Designing a minibinder against a Bacteroidota helix-turn-helix transcriptional regulator

Target sequence: MKLNNPDLKNDKKQTTSGKKESCTKIIQPVQDALYVLSGKWKLPIIISLTYGNKRFSQMAREIPKITDRMLAKELRELEINQLVKRKVYDSIPVMVEYSLTEYGKTLNPAIDELYKWGVQHRKKIIGKD

Starting binder sequence: QPLSKKEQLKQFLRENYPPNSPYGKYVKSFLKEIDEMDDDEDDEDLEYYILGKLDIYDDLLNQ

A model of the two together, with the target as the first chain:
Amino acid sequence: MKLNNPDLKNDKKQTTSGKKESCTKIIQPVQDALYVLSGKWKLPIIISLTYGNKRFSQMAREIPKITDRMLAKELRELEINQLVKRKVYDSIPVMVEYSLTEYGKTLNPAIDELYKWGVQHRKKIIGKD
Amino acid sequence: QPLSKKEQLKQFLRENYPPNSPYGKYVKSFLKEIDEMDDDEDDEDLEYYILGKLDIYDDLLNQ
Repeated sequence: MKLNNPDLKNDKKQTTSGKKESCTKIIQPVQDALYVLSGKWKLPIIISLTYGNKRFSQMAREIPKITDRMLAKELRELEINQLVKRKVYDSIPVMVEYSLTEYGKTLNPAIDELYKWGVQHRKKIIGKD
Repeated sequence: QPLSKKEQLKQFLRENYPPNSPYGKYVKSFLKEIDEMDDDEDDEDLEYYILGKLDIYDDLLNQ
């Protein structure tokens, strides 16, 4: 029997500022997401991998203007952040296949919302009647 | 004891993709590129790059 009694008197609902609390509660997690996805190439790579597992050369062809050096660097960073995994096949030559992790797939709804907003934004700015 | 990671990766390329193999011309040129890279290049970045380039060469040979 555990009653939620006065042990919660030291509860931390009291914050330093109500204005600061409401704004900060939204800014920080959005900044965390942006930090993980920063740069020109991480979202294009993730989007490519939503269409299936890919070899390095396939992604290099699909993503305009990315260099092989940059693609390799970005793939390593995405793997370190547990968004992408690679599967190595013992063959001659060695073959490597990249895919989204289950955690990486959790970005799909956020990407879809960015896509929807981007379509509306393009219509507003470029498609002015 | 030993070869640096960069030298180990170069040795891997020489042993598995000798000049008389279908990949030989691509890998020979690539080894020169690796030699020109900055010595503070991260060894894991180099490994990812090497694996990617091998896939590019495989794609070119199987067009």

All structures and changes in binding described here are computed predictions rather than measurements.

Round 1. Met37Gln and Asp58Leu together are predicted to weaken binding greatly. The binder's loop residue 37 goes from resting on target Arg69 to grazing it. In the binder's third helix, Leu58 still meets target Pro93 but cannot pair with Arg55 as the aspartate did. Salt bridges to target Arg69 and Lys73 also disappear, so the combined loss of charge pairing may be responsible.

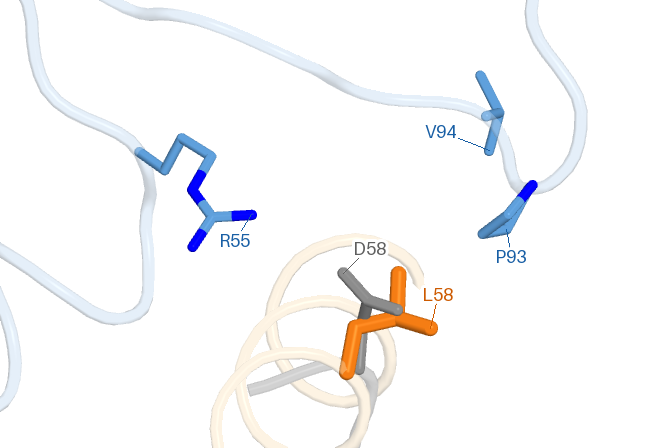
Asp58Leu beside target Arg55, Pro93 and Val94, with the old side chain gray, the new one orange and target residues blue. Each close-up shows one of several predicted models, with close polar atoms joined by dashes; the description keeps to bonds found in a majority of the models.

Round 2. Glu44Asp with Gly52Lys is predicted to weaken binding sharply, and the complex cannot be modelled reliably. In the starting design, Glu44 lies against target Arg76 and Gly52 just reaches target Phe56. A long, charged lysine may not fit where glycine sat, though the new contacts are unknown.

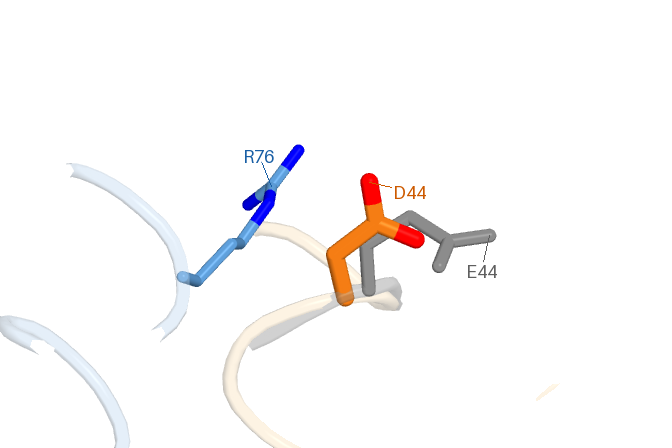
Glu44Asp near target Arg76, with the variant overlaid on the earlier design's pose.

Round 3. Met37Phe, Tyr48Phe, Gly52Ala and Asp58Asn bring a large predicted weakening of binding. Phe37 stays on target Arg69. Phe48 gives up the tyrosine's hydrogen bond to target Glu79 while reaching Leu75 and Tyr98, Ala52 settles against target Phe56, and Asn58 loses the salt bridge to target Arg55. The extra nonpolar contact apparently does not make up for the other changes.

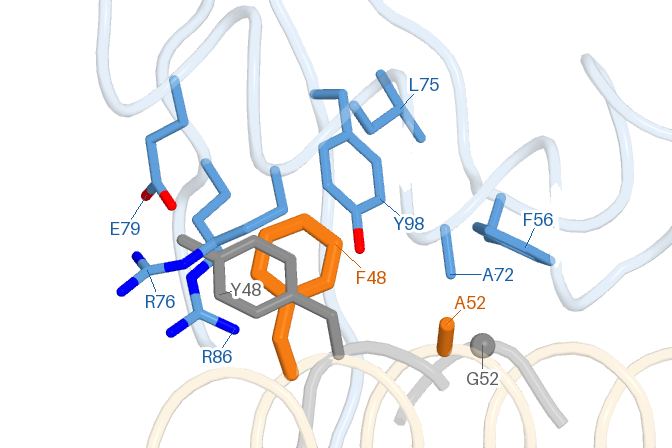
Tyr48Phe and Gly52Ala among target Phe56, Ala72, Leu75, Arg76, Glu79, Arg86 and Tyr98.

Round 4. Met37Ile, Asp45Glu, Tyr48Ile and Leu54Ile are predicted to strengthen binding, and this design becomes the running best. Ile48 drops the hydrogen bond to target Glu79 but adds Phe56 and Leu75 to its contacts with Ala72, Arg76 and Arg86, suggesting that a branched aliphatic side chain suits this partly nonpolar patch. Glu45 lies along target Lys73 and Arg76 without the former salt bridges, Ile37 only grazes target Arg69, and Ile54 comes just within reach of target Pro93 and Val94. Elsewhere, binder Phe12 meets target Val94, Glu44 pairs with target Arg86, and Asp58 loses its bridge to target Arg55. No single edit can take the credit.

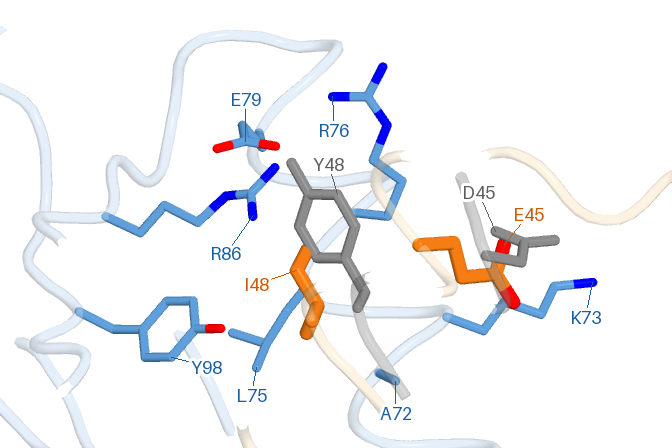
Tyr48Ile and Asp45Glu with target Ala72, Lys73, Leu75, Arg76, Glu79, Arg86 and Tyr98.

Round 5. Predicted binding strengthens with Asp55Ser and Asp58Thr, and both are carried forward into a new running best. Ser55 keeps hydrogen bonds to the backbone and side chain of target Ser57 but surrenders the salt bridge to target Arg55, while Thr58 eases away from target Pro93. Binder Asp59 now pairs with that arginine and hydrogen-bonds to Ser57, and Ile54 closes on target Val94. Thinning out a cluster of acids may let Asp59 take a better position.

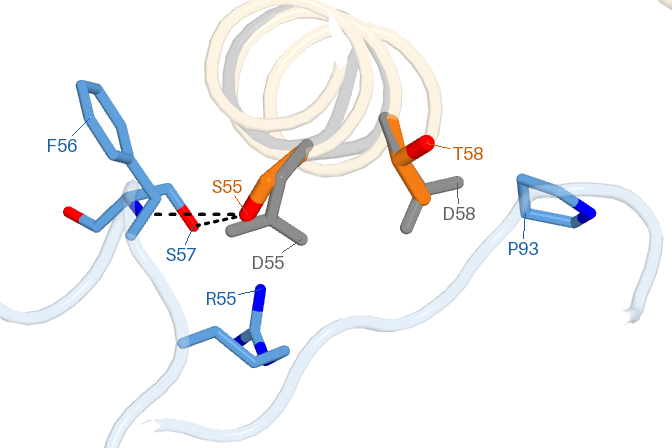
Asp55Ser and Asp58Thr beside target Arg55, Phe56, Ser57 and Pro93.

Round 6. Gln1Ser, Glu15Lys, Glu41Ile and Tyr49Phe leave predicted binding about the same, and none is kept. Binder positions 1 and 15 have no lasting target contact before or after. Phe49 covers target Asp68, Arg69 and Ala72 just as tyrosine did, and Ile41 forfeits a salt bridge to Arg69. Both that bridge and the tyrosine hydroxyl appear dispensable.

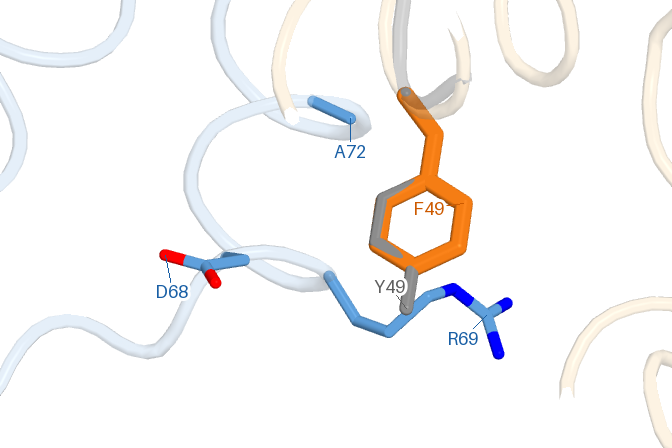
Tyr49Phe against target Asp68, Arg69 and Ala72.

Round 7. Glu33Asp, Glu44Met, Leu51Tyr and Ser55Asp make no appreciable difference to predicted binding, so the running best stands. Position 33, in the binder's second helix, stays off the target. Met44 remains on target Arg76 but cannot pair with Arg86. Tyr51 extends the leucine's contact with target Val96 to Val88 and Val94, and Asp55 restores a salt bridge to target Arg55. Gains and losses may cancel, or each may be minor.

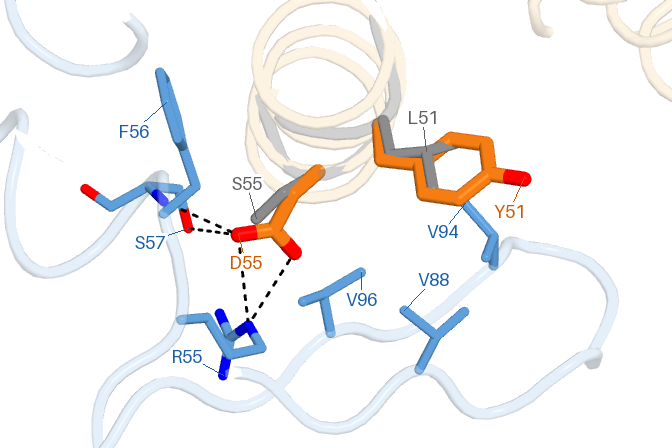
Ser55Asp and Leu51Tyr with target Arg55, Phe56, Ser57, Val88, Val94 and Val96.

Round 8. With only Leu51Tyr and Ser55Asp, predicted binding is again level with the running best, which is retained. Tyr51 spans the same three target valines, and Asp55 hydrogen-bonds to target Ser57 and the Phe56 backbone, this time without a salt bridge. The broader contact brings no evident benefit, and the comparison with round 7 suggests that Glu33Asp and Glu44Met matter little.

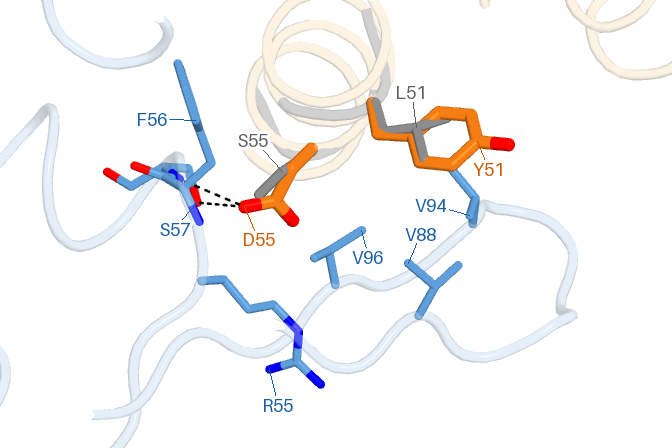
Ser55Asp and Leu51Tyr near target Arg55, Phe56, Ser57 and valines 88, 94 and 96.

Round 9. Glu45Val and Ser55Trp are predicted to weaken binding severely. Val45 keeps target Lys73 and Arg76 and adds Ala72. Trp55 abandons the hydrogen bonds to target Ser57, lying instead on Arg55, Pro93, Val94 and Met95 and bonding to the Val94 backbone. Binder Asn16, Lys53 and Ile54 each lose a contact, as though the bulky ring displaces the binder from its seat.

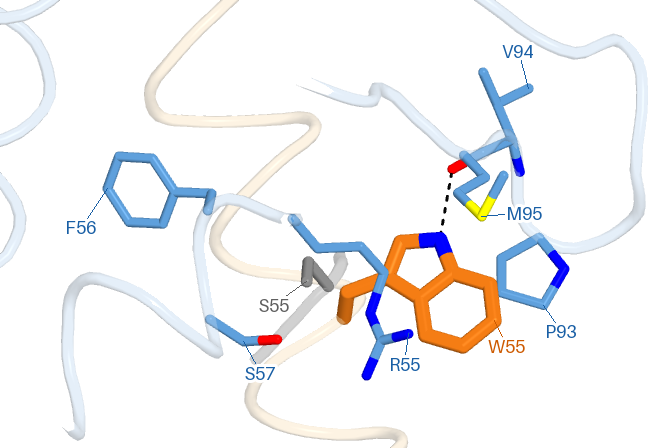
Ser55Trp among target Arg55, Phe56, Ser57, Pro93, Val94 and Met95.

Round 10. A large predicted weakening follows Ile48Gln and Asp59Gly. Gln48 hydrogen-bonds to target Glu79 and Tyr98 but withdraws from the nonpolar Phe56, Ala72 and Leu75. Gly59 loses everything the aspartate held: salt bridges to target Arg55 and Arg61 and a hydrogen bond to Ser57. Either loss could be costly, and glycine may also loosen the helix.

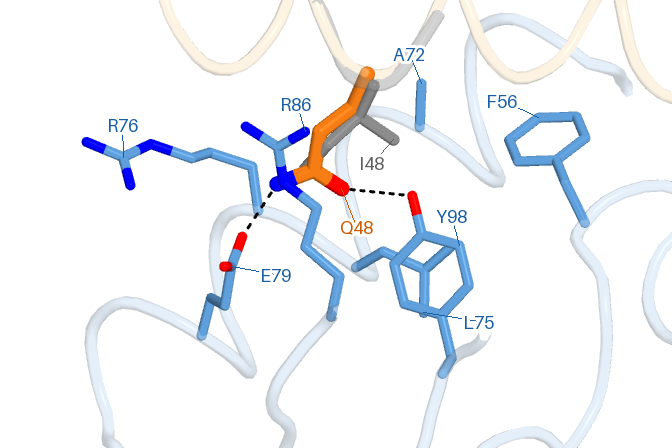
Ile48Gln with target Phe56, Ala72, Leu75, Arg76, Glu79, Arg86 and Tyr98.

Round 11. Phe12Leu, Asp42Trp, Glu44Tyr and Glu45Gln are predicted to weaken binding substantially. Leu12, in the binder's first helix, no longer reaches target Val94, and Trp42 loses the loop's salt bridge to target Arg76. Tyr44 replaces a salt bridge to target Arg86 with a hydrogen bond, while Gln45 stays on target Lys73 and Arg76. Removing three acids at once probably suits this basic surface poorly.

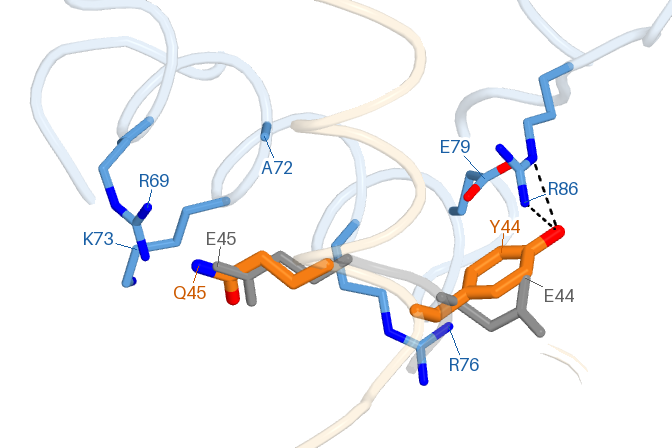
Glu45Gln and Glu44Tyr facing target Arg69, Ala72, Lys73, Arg76, Glu79 and Arg86.

Round 12. Glu41Arg with Ile56Arg leaves predicted binding much weaker. Arg41 puts a positive charge next to target Arg69, turning attraction into likely repulsion, which the uncharged isoleucine of round 6 avoided. Binder Arg56 gains a salt bridge to target Asp68 but leaves the ring of target Phe56, giving up nonpolar contact that may be worth more.

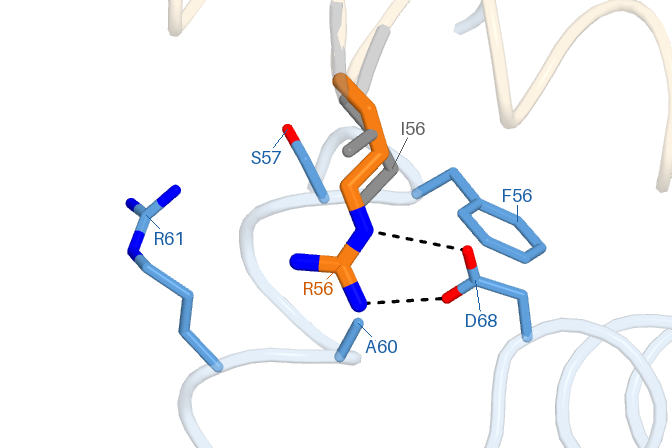
Ile56Arg beside target Phe56, Ser57, Ala60, Arg61 and Asp68.

Round 13. Asp42Asn, Glu47Asp, Leu51Phe and Gly52Asn are predicted to weaken binding greatly, with no dependable model of the complex. In the running best, Asp42 and Glu47 pair with target Arg76 and Arg86, Leu51 rests on target Val96, and Gly52 skims target Phe56. Disturbed charge pairs or crowding at position 52 are possible causes, but neither can be confirmed.

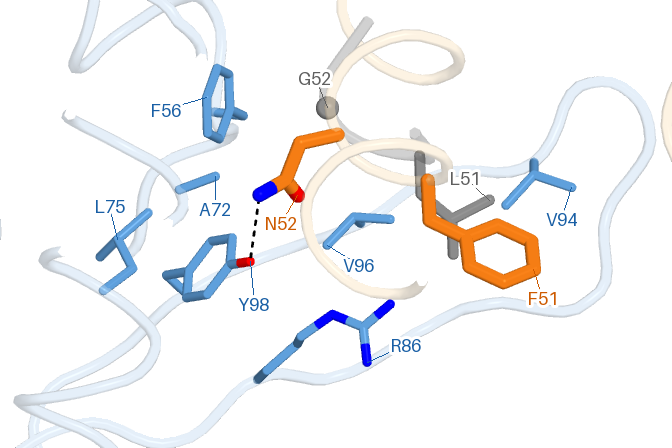
Gly52Asn and Leu51Phe near target Phe56, Ala72, Leu75, Arg86, Val94, Val96 and Tyr98.

Round 14. For Ile48Phe and Lys53Tyr, binding is predicted to weaken sharply, and the binder's placement is uncertain. The edits replace the isoleucine nestled by target Phe56 and Leu75 and the lysine paired with target Asp68. Two rigid rings may be hard to accommodate, and tyrosine cannot supply the lysine's charge.

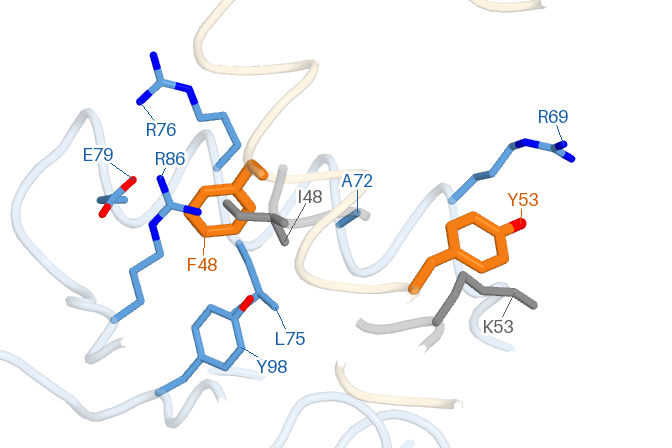
Ile48Phe and Lys53Tyr with target Arg69, Ala72, Leu75, Arg76, Glu79, Arg86 and Tyr98.

Round 15. Glu44Tyr, Lys53Tyr, Ile56His and Asp59Glu weaken predicted binding by a wide margin. Tyr44 loses the salt bridge to target Arg86, and Tyr53 leaves target Asp68 altogether. His56 hydrogen-bonds to that aspartate while staying on target Phe56 and Ser57. The longer Glu59 keeps target Ser57 and Arg61 but misses Arg55. The new hydrogen bond seems a poor exchange for the lost charge pairs.

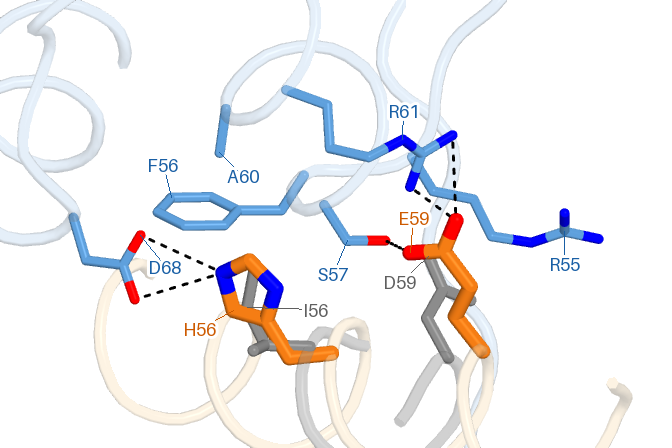
Ile56His and Asp59Glu among target Arg55, Phe56, Ser57, Ala60, Arg61 and Asp68.

Round 16. Ile48Phe and Ser55Ala are predicted to weaken binding, though less drastically. Phe48 reaches target Glu79 and Tyr98 but loses Phe56, and binder Glu44 parts from target Arg86. Ala55, lacking a hydroxyl, cannot hydrogen-bond to target Ser57. Both edits plausibly contribute, since each removes a contact shared by all the better-performing designs from round 4 onward.

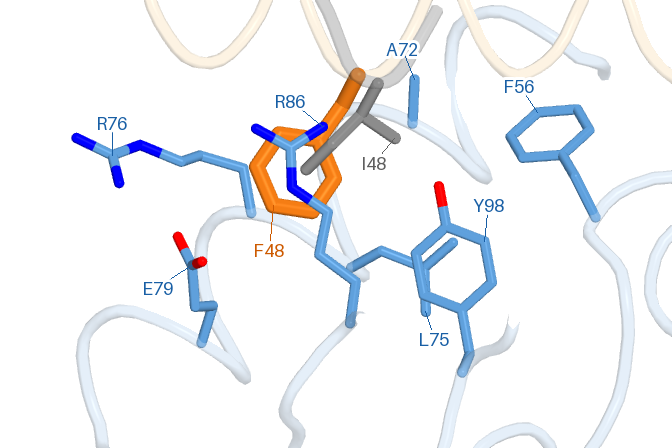
Ile48Phe with target Phe56, Ala72, Leu75, Arg76, Glu79, Arg86 and Tyr98.

Round 17. Tyr17Lys, Glu41Asp, Ile56Met and Asp59Ser produce a steep predicted weakening of binding. Lys17 loses the tyrosine's hold on target Pro93 and the Val94 backbone, and binder Asn16 and Tyr23 also leave that target loop. Ser59 retains only a hydrogen bond to target Arg61. Asp41 still pairs with target Arg69, and Met56 keeps its contacts and adds target Ala60, so positions 17 and 59 are the likelier causes.

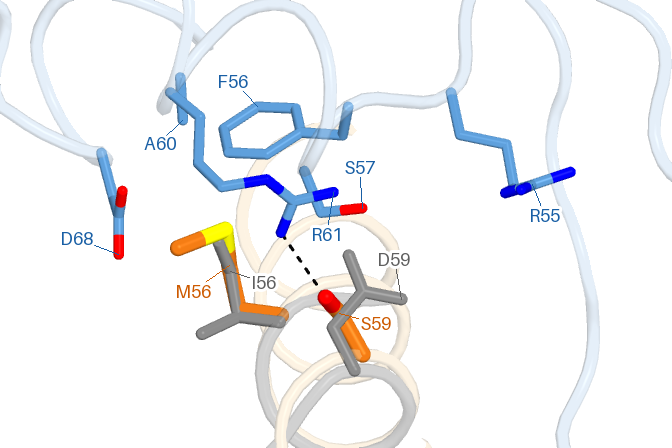
Ile56Met and Asp59Ser beside target Arg55, Phe56, Ser57, Ala60, Arg61 and Asp68.

Round 18. Glu44Ser, Glu47Ala, Ser55Gly and Asp59Ala are predicted to weaken binding heavily, and no trustworthy binding geometry emerges. The replaced side chains supplied both salt bridges to target Arg86 and the polar network around target Arg55, Ser57 and Arg61. The binder's third helix presumably loses its grip at both ends.

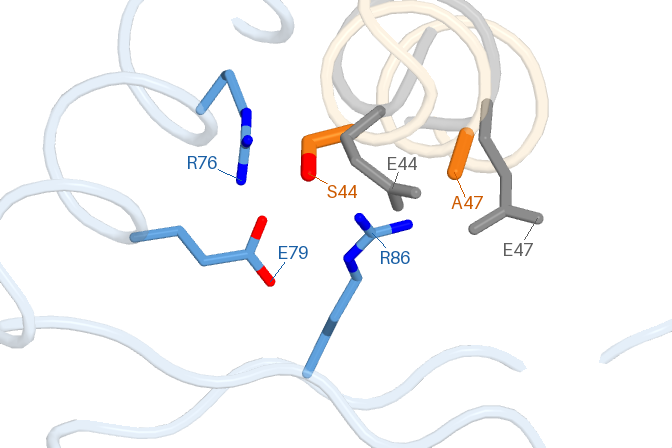
Glu44Ser and Glu47Ala near target Arg76, Glu79 and Arg86, with the variant overlaid on the earlier design's pose.

Round 19. Glu44Met and Glu45Val leave predicted binding essentially unchanged and are not adopted. Met44 stays on target Arg76 without the bridge to Arg86, and Val45 adds target Ala72 to Lys73 and Arg76. Neither position seems to need a charge while binder Asp42 and Glu47 remain. Tolerance of Val45 here also points to Trp55 as the main liability in round 9.

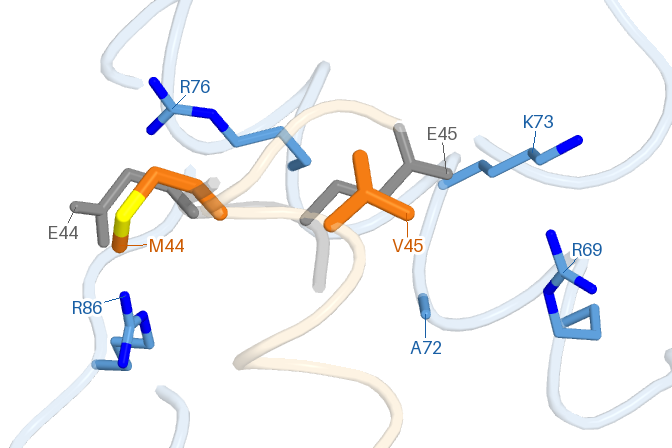
Glu45Val and Glu44Met facing target Arg69, Ala72, Lys73, Arg76 and Arg86.

The best design overall comes from round 5 and carries Met37Ile, Asp45Glu, Tyr48Ile, Leu54Ile, Asp55Ser and Asp58Thr. It is predicted to bind more strongly than the starting design, with a confidently modelled interface.

Final binder sequence: QPLSKKEQLKQFLRENYPPNSPYGKYVKSFLKEIDEIDDDEDDEELEIYILGKISIYTDLLNQ

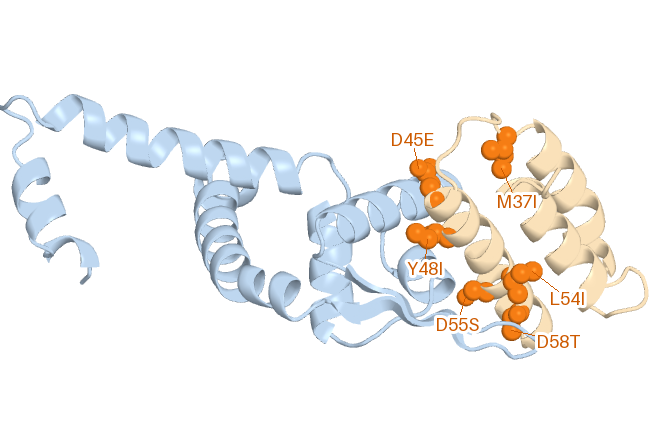
The final complex, with the target pale blue, the binder pale orange and side chains that differ from the start shown as orange spheres.

The predictions favor a binder whose third helix combines compact nonpolar side chains with well-placed polar ones, although edits always came in groups and individual preferences are inferred. Position 48 favors isoleucine against target Phe56, Ala72 and Leu75. Position 55 favors serine or aspartate, which hydrogen-bond to target Ser57, and position 59 favors aspartate for target Arg55 and Arg61. Binder Gly52 and Ile56 beside target Phe56 are worth keeping, as are Lys53 for target Asp68, and Asp42 and Glu47 for target Arg76 and Arg86. Binder Phe12, Tyr17, Tyr23 and Ile54 provide nonpolar contact with the target's Pro93–Val94 loop.

There is latitude for isoleucine at binder position 41, methionine at 44, valine at 45, phenylalanine at 49 and tyrosine at 51, with no predicted gain. The predictions argue against phenylalanine or glutamine at 48, larger residues at 52, tryptophan or loss of hydrogen bonding at 55, a positive charge beside target Arg69, and removing the acids at 42, 47 or 59.